Q: What is the target, and where does the binder sit on it?

A: It is a YCII-related domain-containing protein from the Terrabacteria group, possibly a single domain of the full protein. The site spans helices, strands and neighbouring loops, and a 66-residue minibinder meets it mainly through its third helix. All structures and shifts in binding described here come from computation, not experiment.

Q: Here is the target sequence: MKFLISVIDDLSNSGTPAEMEAINAFNDGLRNNGQWIFAWGLQAPETATVIDNRNGANTETGKPLFEAKENFSGLWLIEAADAETAKKLAYDASKACNRKVELRPLH

And here is the starting binder: SITDEQMIKALRKLAERIKDPNSEVAQAARAILDAADKGEGLPFFLMFLFVAQGGKKKLKKILDEQ

Structure prediction before any mutation:
């Protein structure tokens, strides 16, 4: 089963060497257990563009979808045997990056 | 971490040594150095990308040389 773990950040805190170390160890765990698919960092939310071309609307807005303090700043795409395993991985991910995460199953 | 002179020195060496300068790890390293030159903190998304691309392991290797 595949799951998306999204990292939630408000840009108020810099990354730290301890976070870098913990994330690296967590990523190694994913790789060693065949649970790693993909991970990437997202640029700051002010770089986002919302595009709406439903019915030829041809609308774009150069800001994030939601005007919120918290935004997505990174993601893991993981392979896990079941939802219980994925939840455990999400707890470990949140601890490693010292940030909230959102766990969402893929179809 | 990016205000650490030893860390910044190692990042510069890493950026110079990476075979593919357009790789994600090389671009992340240069972006981190740019933030440091401006006196800025390390954005989480850059650190996250750098680590995801194997940058922490490469950086440790260079730091061990210094």
């Amino acid at each position: 089963m595949k799951f998306l773990i999204s990292v939630i950040d408000d840009l108020s805190n810099s990354g730290t060497p301890a976070e870098m170390e913990a994330i690296n160890a967590f990523n190694d765990g994913l790789r060693n257990n065949g649970q790693w698919i993909f991970a990437w960092g997202l640029q700051a939310p002010e770089t986002a563009t919302v595009i709406d071309n439903r019915n030829g609307a041809n609308t774009e807005t150069g800001k994030p979808l939601f005007e919120a303090k918290e935004n997505f700043s990174g993601l893991w795409l993981i392979e896990a045997a079941d939802a219980e395993t994925a939840k455990k991985l999400a707890y470990d991910a949140s601890k490693a990056c010292n940030r909230k995460v959102e766990l969402r199953p893929l179809h | 971490s990016i205000t650490d002179e030893q860390m910044i020195k190692a990042l510069r060496k890493l950026a110079e040594r990476i075979k593919d300068p357009n790789s994600e790890v090389a671009q992340a390293a240069r972006a981190i150095l740019d933030a440091a030159d401006k006196g800025e903190g390390l954005p989480f998304f850059l650190m996250f990308l750098f680590v995801a691309q194997g940058g922490k392991k490469k950086l440790k290797k260079i730091l061990d040389e210094q």

Each design is made from the best so far, the template, and compared with it. What does the binder mutation Ala52Leu do?

A: Predicted binding is much weaker. Ala52, in helix 3, rests against the target's Ala39, and its backbone hydrogen-bonds to the target's Arg31. With leucine, the binder cannot be placed reliably. The extra bulk may be hard to fit there.

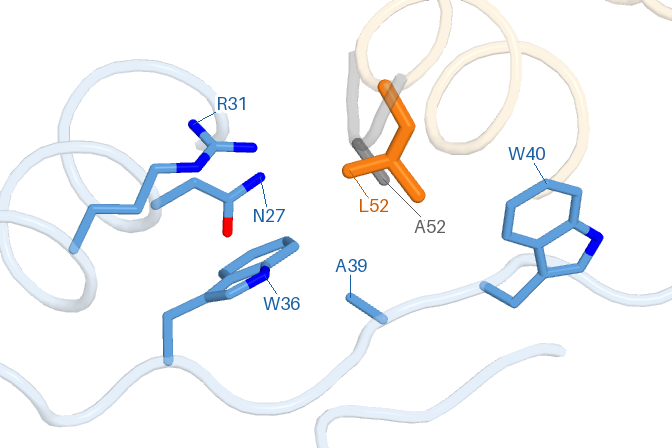
Ala52Leu, with the old side chain gray, the new one orange, and target residues including Arg31, Ala39 and Trp40 blue. In every panel, a dashed line is a polar contact in that particular model; a bond that most other predictions lack is treated as absent in the text.

Q: What about Met47Glu?

A: It weakens predicted binding greatly. Met47, in helix 3, lies against the target's Gly15, Glu19 and Met20. The variant has no dependable modelled position, but a negative charge probably suits neither the nonpolar packing nor the nearby target glutamate.

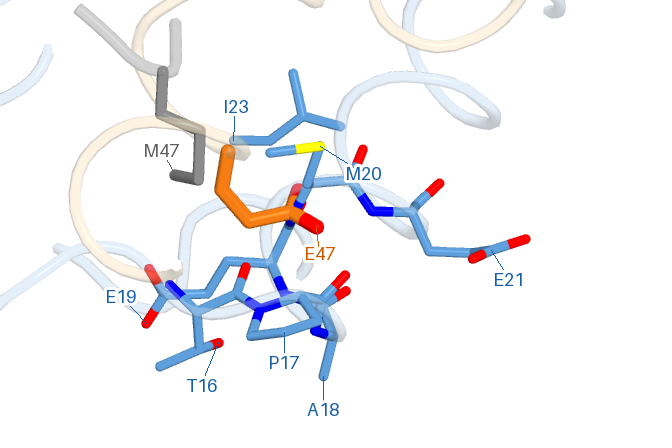
Met47Glu laid onto the template's pose, near target Glu19, Met20 and Ile23.

Q: And Val51Tyr together with Lys56Arg?

A: This design is predicted to bind far more weakly. Val51 in helix 3 touches the target's Met20, Ile23 and Asn24. Lys56 in helix 4 also meets Met20 and Asn24, and forms a salt bridge with target Glu21. No trustworthy complex emerges for the variant. Tyrosine may crowd the target helix, but the two effects cannot be separated.

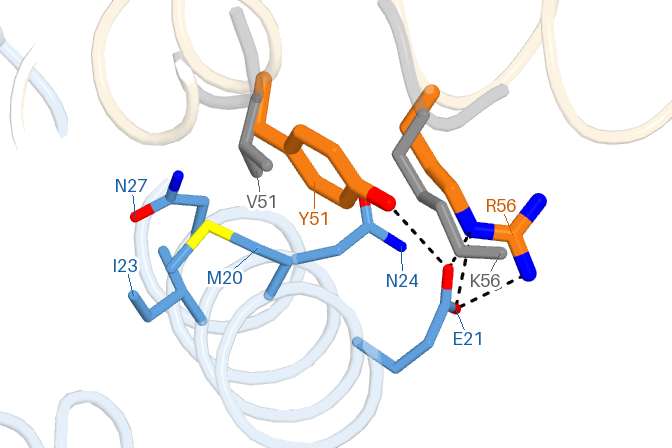
Val51Tyr and Lys56Arg beside target Met20, Glu21, Ile23 and Asn24.

Q: How does Phe48Asn fare?

A: Predicted binding becomes much weaker. From the middle of helix 3, Phe48 reaches a largely hydrophobic pocket lined by target residues including Val7, Ile23, Trp40, Leu75 and Trp76. A small polar amide presumably cannot fill it, and the binder's placement becomes uncertain.

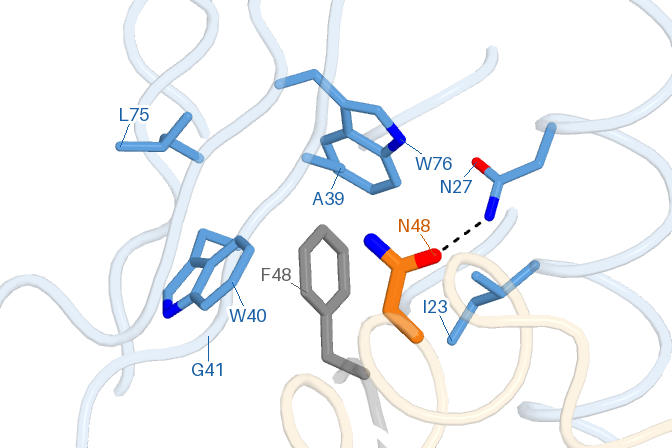
Phe48Asn among target Ile23, Trp40, Leu75 and Trp76.

Q: What happens with Leu42Asn?

A: The prediction is far weaker binding. The binder's Leu42, in the loop before helix 3, makes a backbone-to-backbone hydrogen bond with target Gly15. Asparagine could in principle do the same, so that contact does not explain why the variant lacks a reliable binding position.

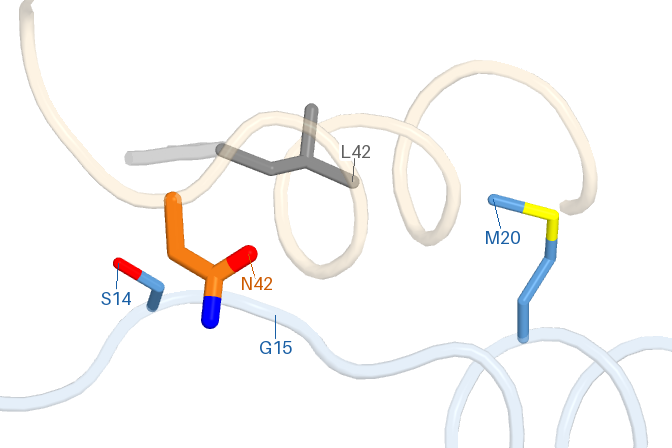
Leu42Asn laid onto the template's pose, near target Ser14, Gly15 and Met20.

Q: What about Leu49Asn?

A: Predicted binding is much stronger, and this design becomes the template. Leu49, in helix 3, simply leans on target Trp40. Asparagine hydrogen-bonds to Trp40 and to the backbone of target Gly41, against which it also packs. Satisfying these polar groups on the strand probably accounts for the gain, even though binder Ala52 loses its bond to target Arg31.

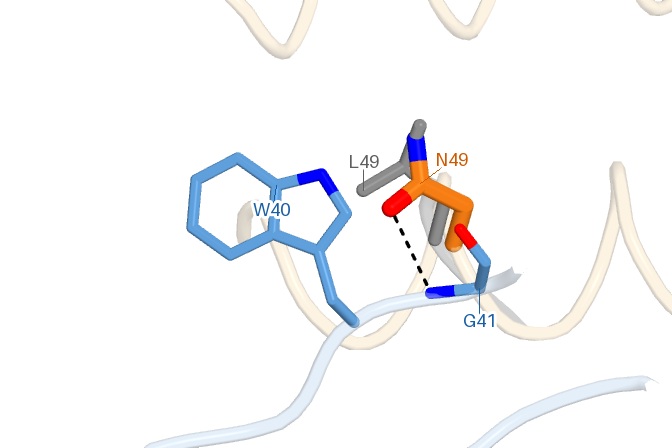
Leu49Asn beside target Trp40 and Gly41.

Q: And Asn49Ser at the same position?

A: Serine makes predicted binding much weaker, so Asn49 stays. The hydrogen bond to the target's Gly41 backbone survives, but the bond to Trp40 and the packing on Gly41 go. Serine seems too short to serve both partners.

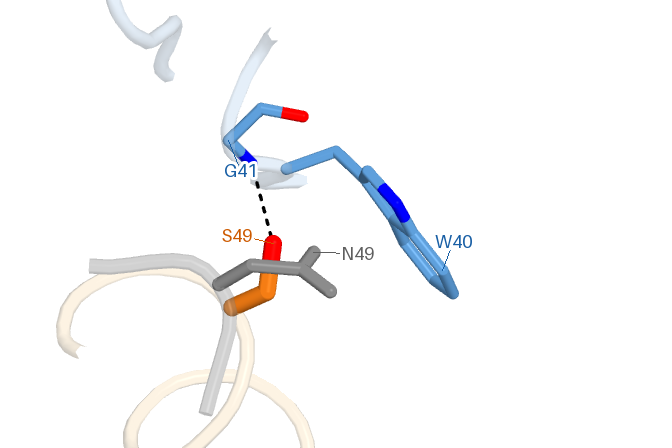
Asn49Ser beside target Trp40 and Gly41.

Q: What does Leu42Tyr do?

A: This design is predicted to bind much more weakly. In the template, binder Leu42 touches target Gly15, and its backbone hydrogen-bonds to target Ser14 and Gly15. Tyrosine keeps all of these contacts, which leaves the loss unexplained.

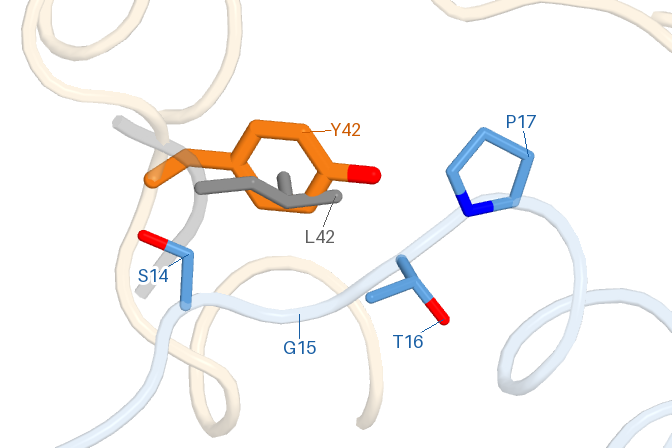
Leu42Tyr near target Ser14, Gly15, Thr16 and Pro17.

Q: What comes of Lys56Ser?

A: Predicted binding is about the same, and the template keeps its lysine. There, Lys56 lies along the target's Met20, Glu21 and Asn24, without the salt bridge seen in the starting design. Serine no longer reaches Glu21, but still touches the other two and adds a hydrogen bond to Asn24. The new bond may offset the lost packing.

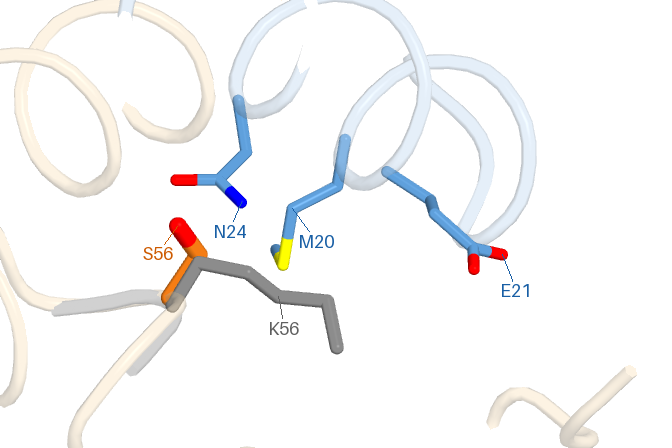
Lys56Ser beside target Met20, Glu21 and Asn24.

Q: How about Leu42Gln with Asn49Leu?

A: Together they give far weaker predicted binding. Gln42 keeps the backbone bonds but stops packing against target Gly15, while Leu49 trades the hydrogen bonds to target Trp40 and Gly41 for simple contact with Trp40. Undoing Leu49Asn could be enough to explain the drop, so glutamine's share is unknown.

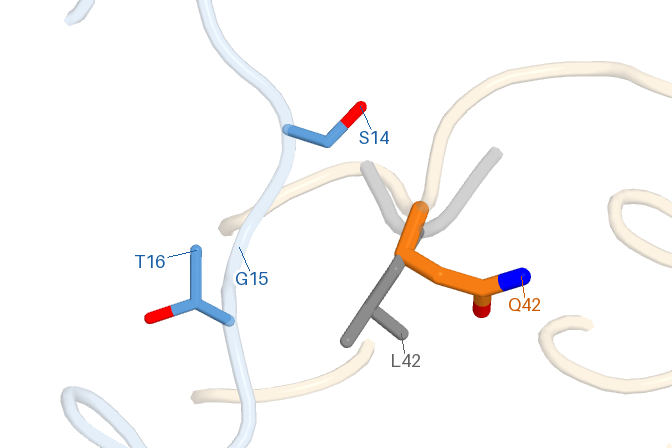
Leu42Gln near target Ser14, Gly15 and Thr16.

Q: And Phe44Tyr combined with Phe45Trp?

A: Binding is predicted to be much weaker. Both residues sit early in helix 3. Phe44 nestles against the target's Val7, Ile23, Ser73, Cys97 and Arg99. Tyrosine loses Ser73, but picks up target Gly15 and a hydrogen bond to the Cys97 backbone. Phe45 covers the target's Leu11, Leu42, Gln43, Ala44 and Ser73, and tryptophan gives up Leu11 and Ser73. The larger side chains may fit less well, though neither mutation can be blamed alone.

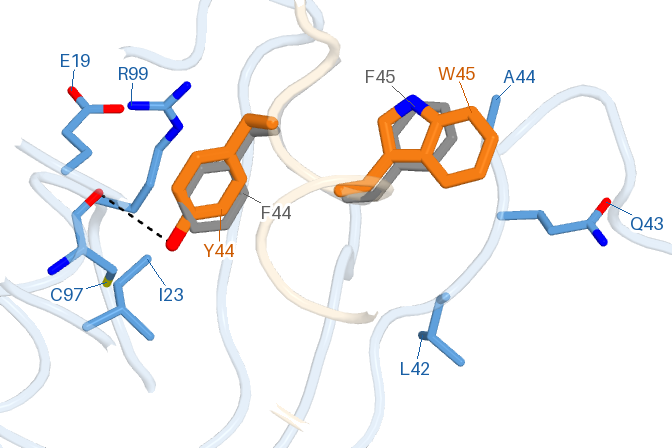
Phe44Tyr and Phe45Trp among target Ile23, Leu42, Gln43, Ala44, Cys97 and Arg99.

Q: What does Glu24Leu do?

A: It leaves predicted binding essentially unchanged and is not carried forward. The binder's Glu24, in helix 2, rests on target Trp40, and leucine does likewise. This suggests that the contact does not depend on the charge.

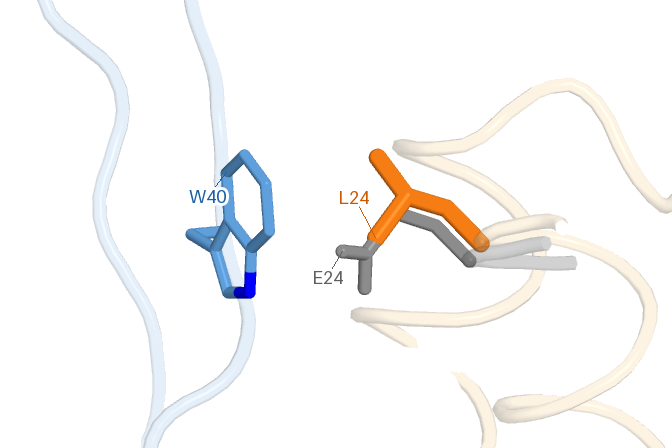
Glu24Leu beside target Trp40.

Q: How does Lys56Tyr fare?

A: Predicted binding is stronger, so Tyr56 joins Asn49 in the template. Tyrosine meets the same target residues as lysine: Met20, Glu21 and Asn24. A broad, rigid ring may cover this face of the target helix better than a flexible lysine or a small serine, but the contacts alone do not show why it helps.

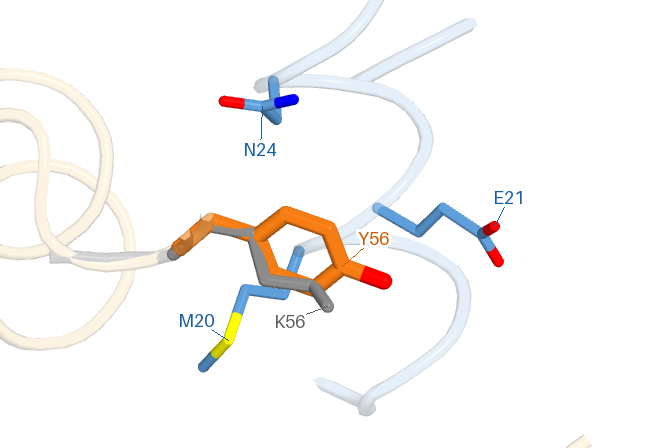
Lys56Tyr beside target Met20, Glu21 and Asn24.

Q: What happens with Ala52Tyr?

A: It weakens predicted binding, and alanine stays. Tyrosine keeps the contact with target Ala39 and also reaches target Trp40. However, binder Glu24 loses touch with Trp40, and binder Phe45 with the target's Leu11 and Ser73. As with leucine here, a larger side chain may disturb how the binder sits.

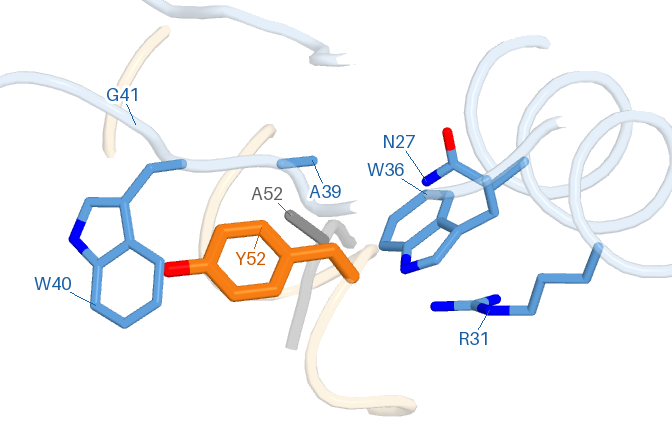
Ala52Tyr near target Arg31, Trp36, Ala39 and Trp40.

Q: What about Met47Ile with Gln53Val?

A: Predicted binding holds roughly steady, and neither mutation is kept. Ile47 retains methionine's contacts with target Gly15 and Met20, but not Glu19. Val53, late in helix 3, leans on target Trp40 just as glutamine does. Both positions seem to accept a branched nonpolar residue, unless opposing effects cancel.

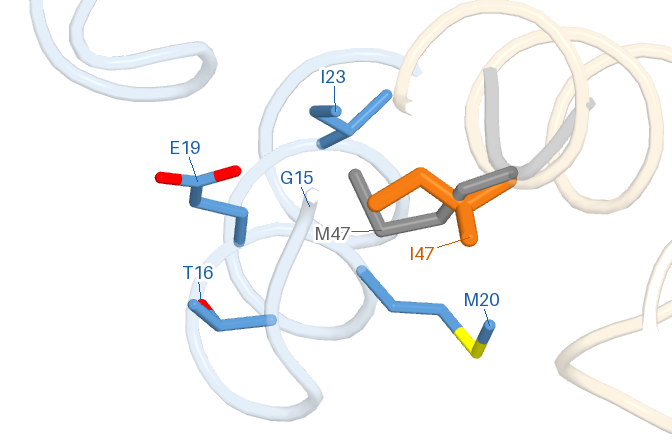
Met47Ile near target Gly15, Glu19, Met20 and Ile23.

Q: And Phe45Ser?

A: There is little change in predicted binding, so the template stands. Serine gives up the ring's packing against the target's Leu11, Leu42, Gln43 and Ala44, keeps target Ser73, and hydrogen-bonds to the backbone of target Leu42. Elsewhere, binder Ala52 regains its bond to target Arg31 and binder Gln53 bonds to the backbone of target Ala39, while the binder loop loses its bond to target Ser14. The added polar contacts may make up for the missing ring.

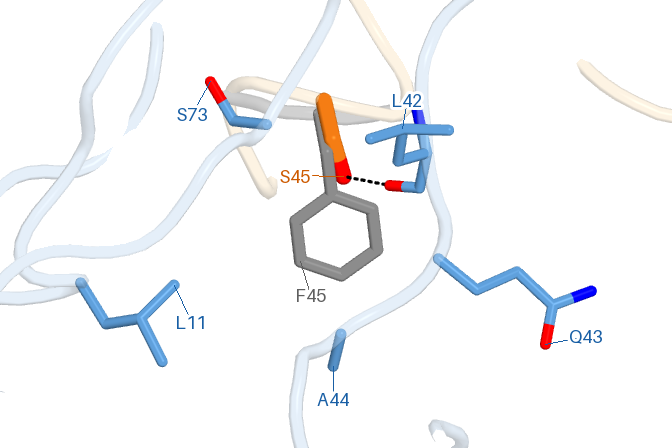
Phe45Ser among target Leu11, Leu42, Gln43, Ala44 and Ser73.

Q: What does Phe45Tyr do at that position?

A: Predicted binding again stays about level, and the template is unchanged. Tyrosine touches the same target residues as phenylalanine, and its hydroxyl finds no hydrogen-bond partner on the target.

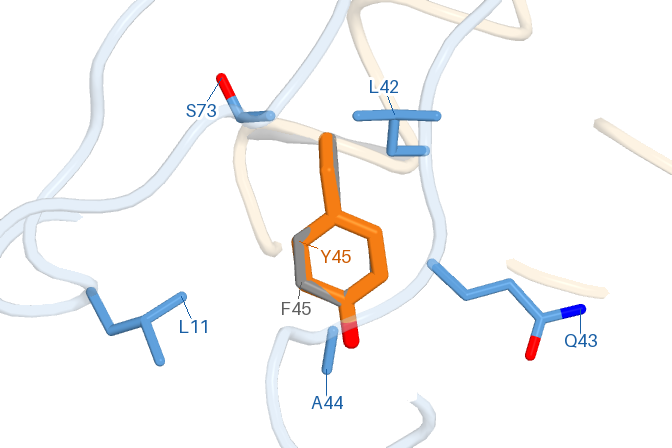
Phe45Tyr among target Leu11, Leu42, Gln43, Ala44 and Ser73.

Q: How about Met7Ile together with Phe45Ser?

A: The pair makes predicted binding stronger, and both enter the template. Ile7, in binder helix 1, rests against target Pro17 and Met20, as methionine does. Ser45 again replaces the ring's broad packing with a hydrogen bond to the backbone of target Leu42, and still touches target Ser73. Binder Ala52 bonds to target Arg31 and binder Phe44 reaches target Gly15, although some contacts with the target's Ser14, Met20 and Asn24 go. Since Phe45Ser alone is neutral, Met7Ile appears to matter, either by itself or in concert with serine. Its unchanged partners do not reveal how.

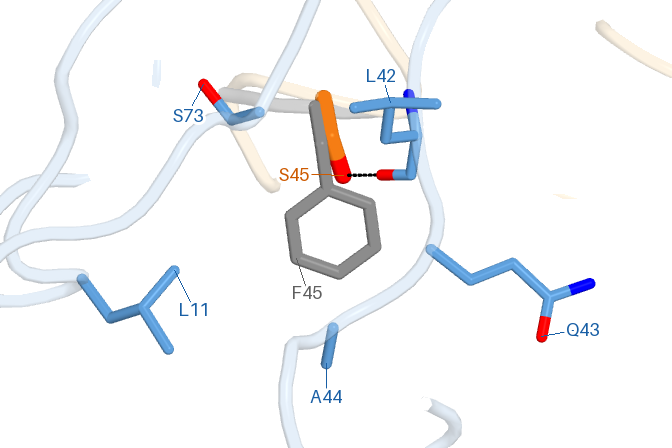
Phe45Ser in the design that also carries Met7Ile, among target Leu11, Leu42, Gln43, Ala44 and Ser73.

Q: Which design is the best overall?

A: It is that last one, which differs from the start by Met7Ile, Phe45Ser, Leu49Asn and Lys56Tyr. Its predicted binding is far stronger than the starting binder's, and its interface is modelled with confidence.

Its sequence is: SITDEQIIKALRKLAERIKDPNSEVAQAARAILDAADKGEGLPFSLMFNFVAQGGYKKLKKILDEQ

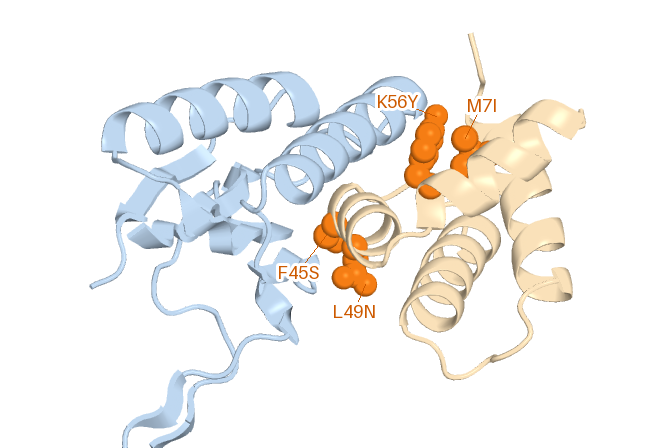
The whole final complex, with the target pale blue, the binder pale orange, and the side chains that differ from the start as orange spheres.

Q: What does this target want from a binder?

A: The predictions favor a hydrophobic centre on binder helix 3. Phe48 fills the pocket around the target's Val7, Ile23, Leu75 and Trp76, with binder Phe44 beside it. Nonpolar residues at binder positions 47 and 51 meet the target helix around Met20, and that helix also takes an aromatic ring at binder position 56 and, in the best design, isoleucine at position 7.

Along the target strand, they favor a well-matched polar group. Asparagine at binder position 49 bonds to both target Trp40 and Gly41, and does far better than leucine or serine. Position 52 is best kept small, and loop position 42 is best left as leucine, though the contacts do not say why. There is more freedom at binder position 45, which accepts phenylalanine, tyrosine or serine, and at position 24, which accepts glutamate or leucine.

The predictions argue against a small polar residue at binder position 48, a negative charge at 47 and bulk at 52. Larger aromatics at 44, 45 and 51 also call for caution, though that evidence comes only from paired mutations.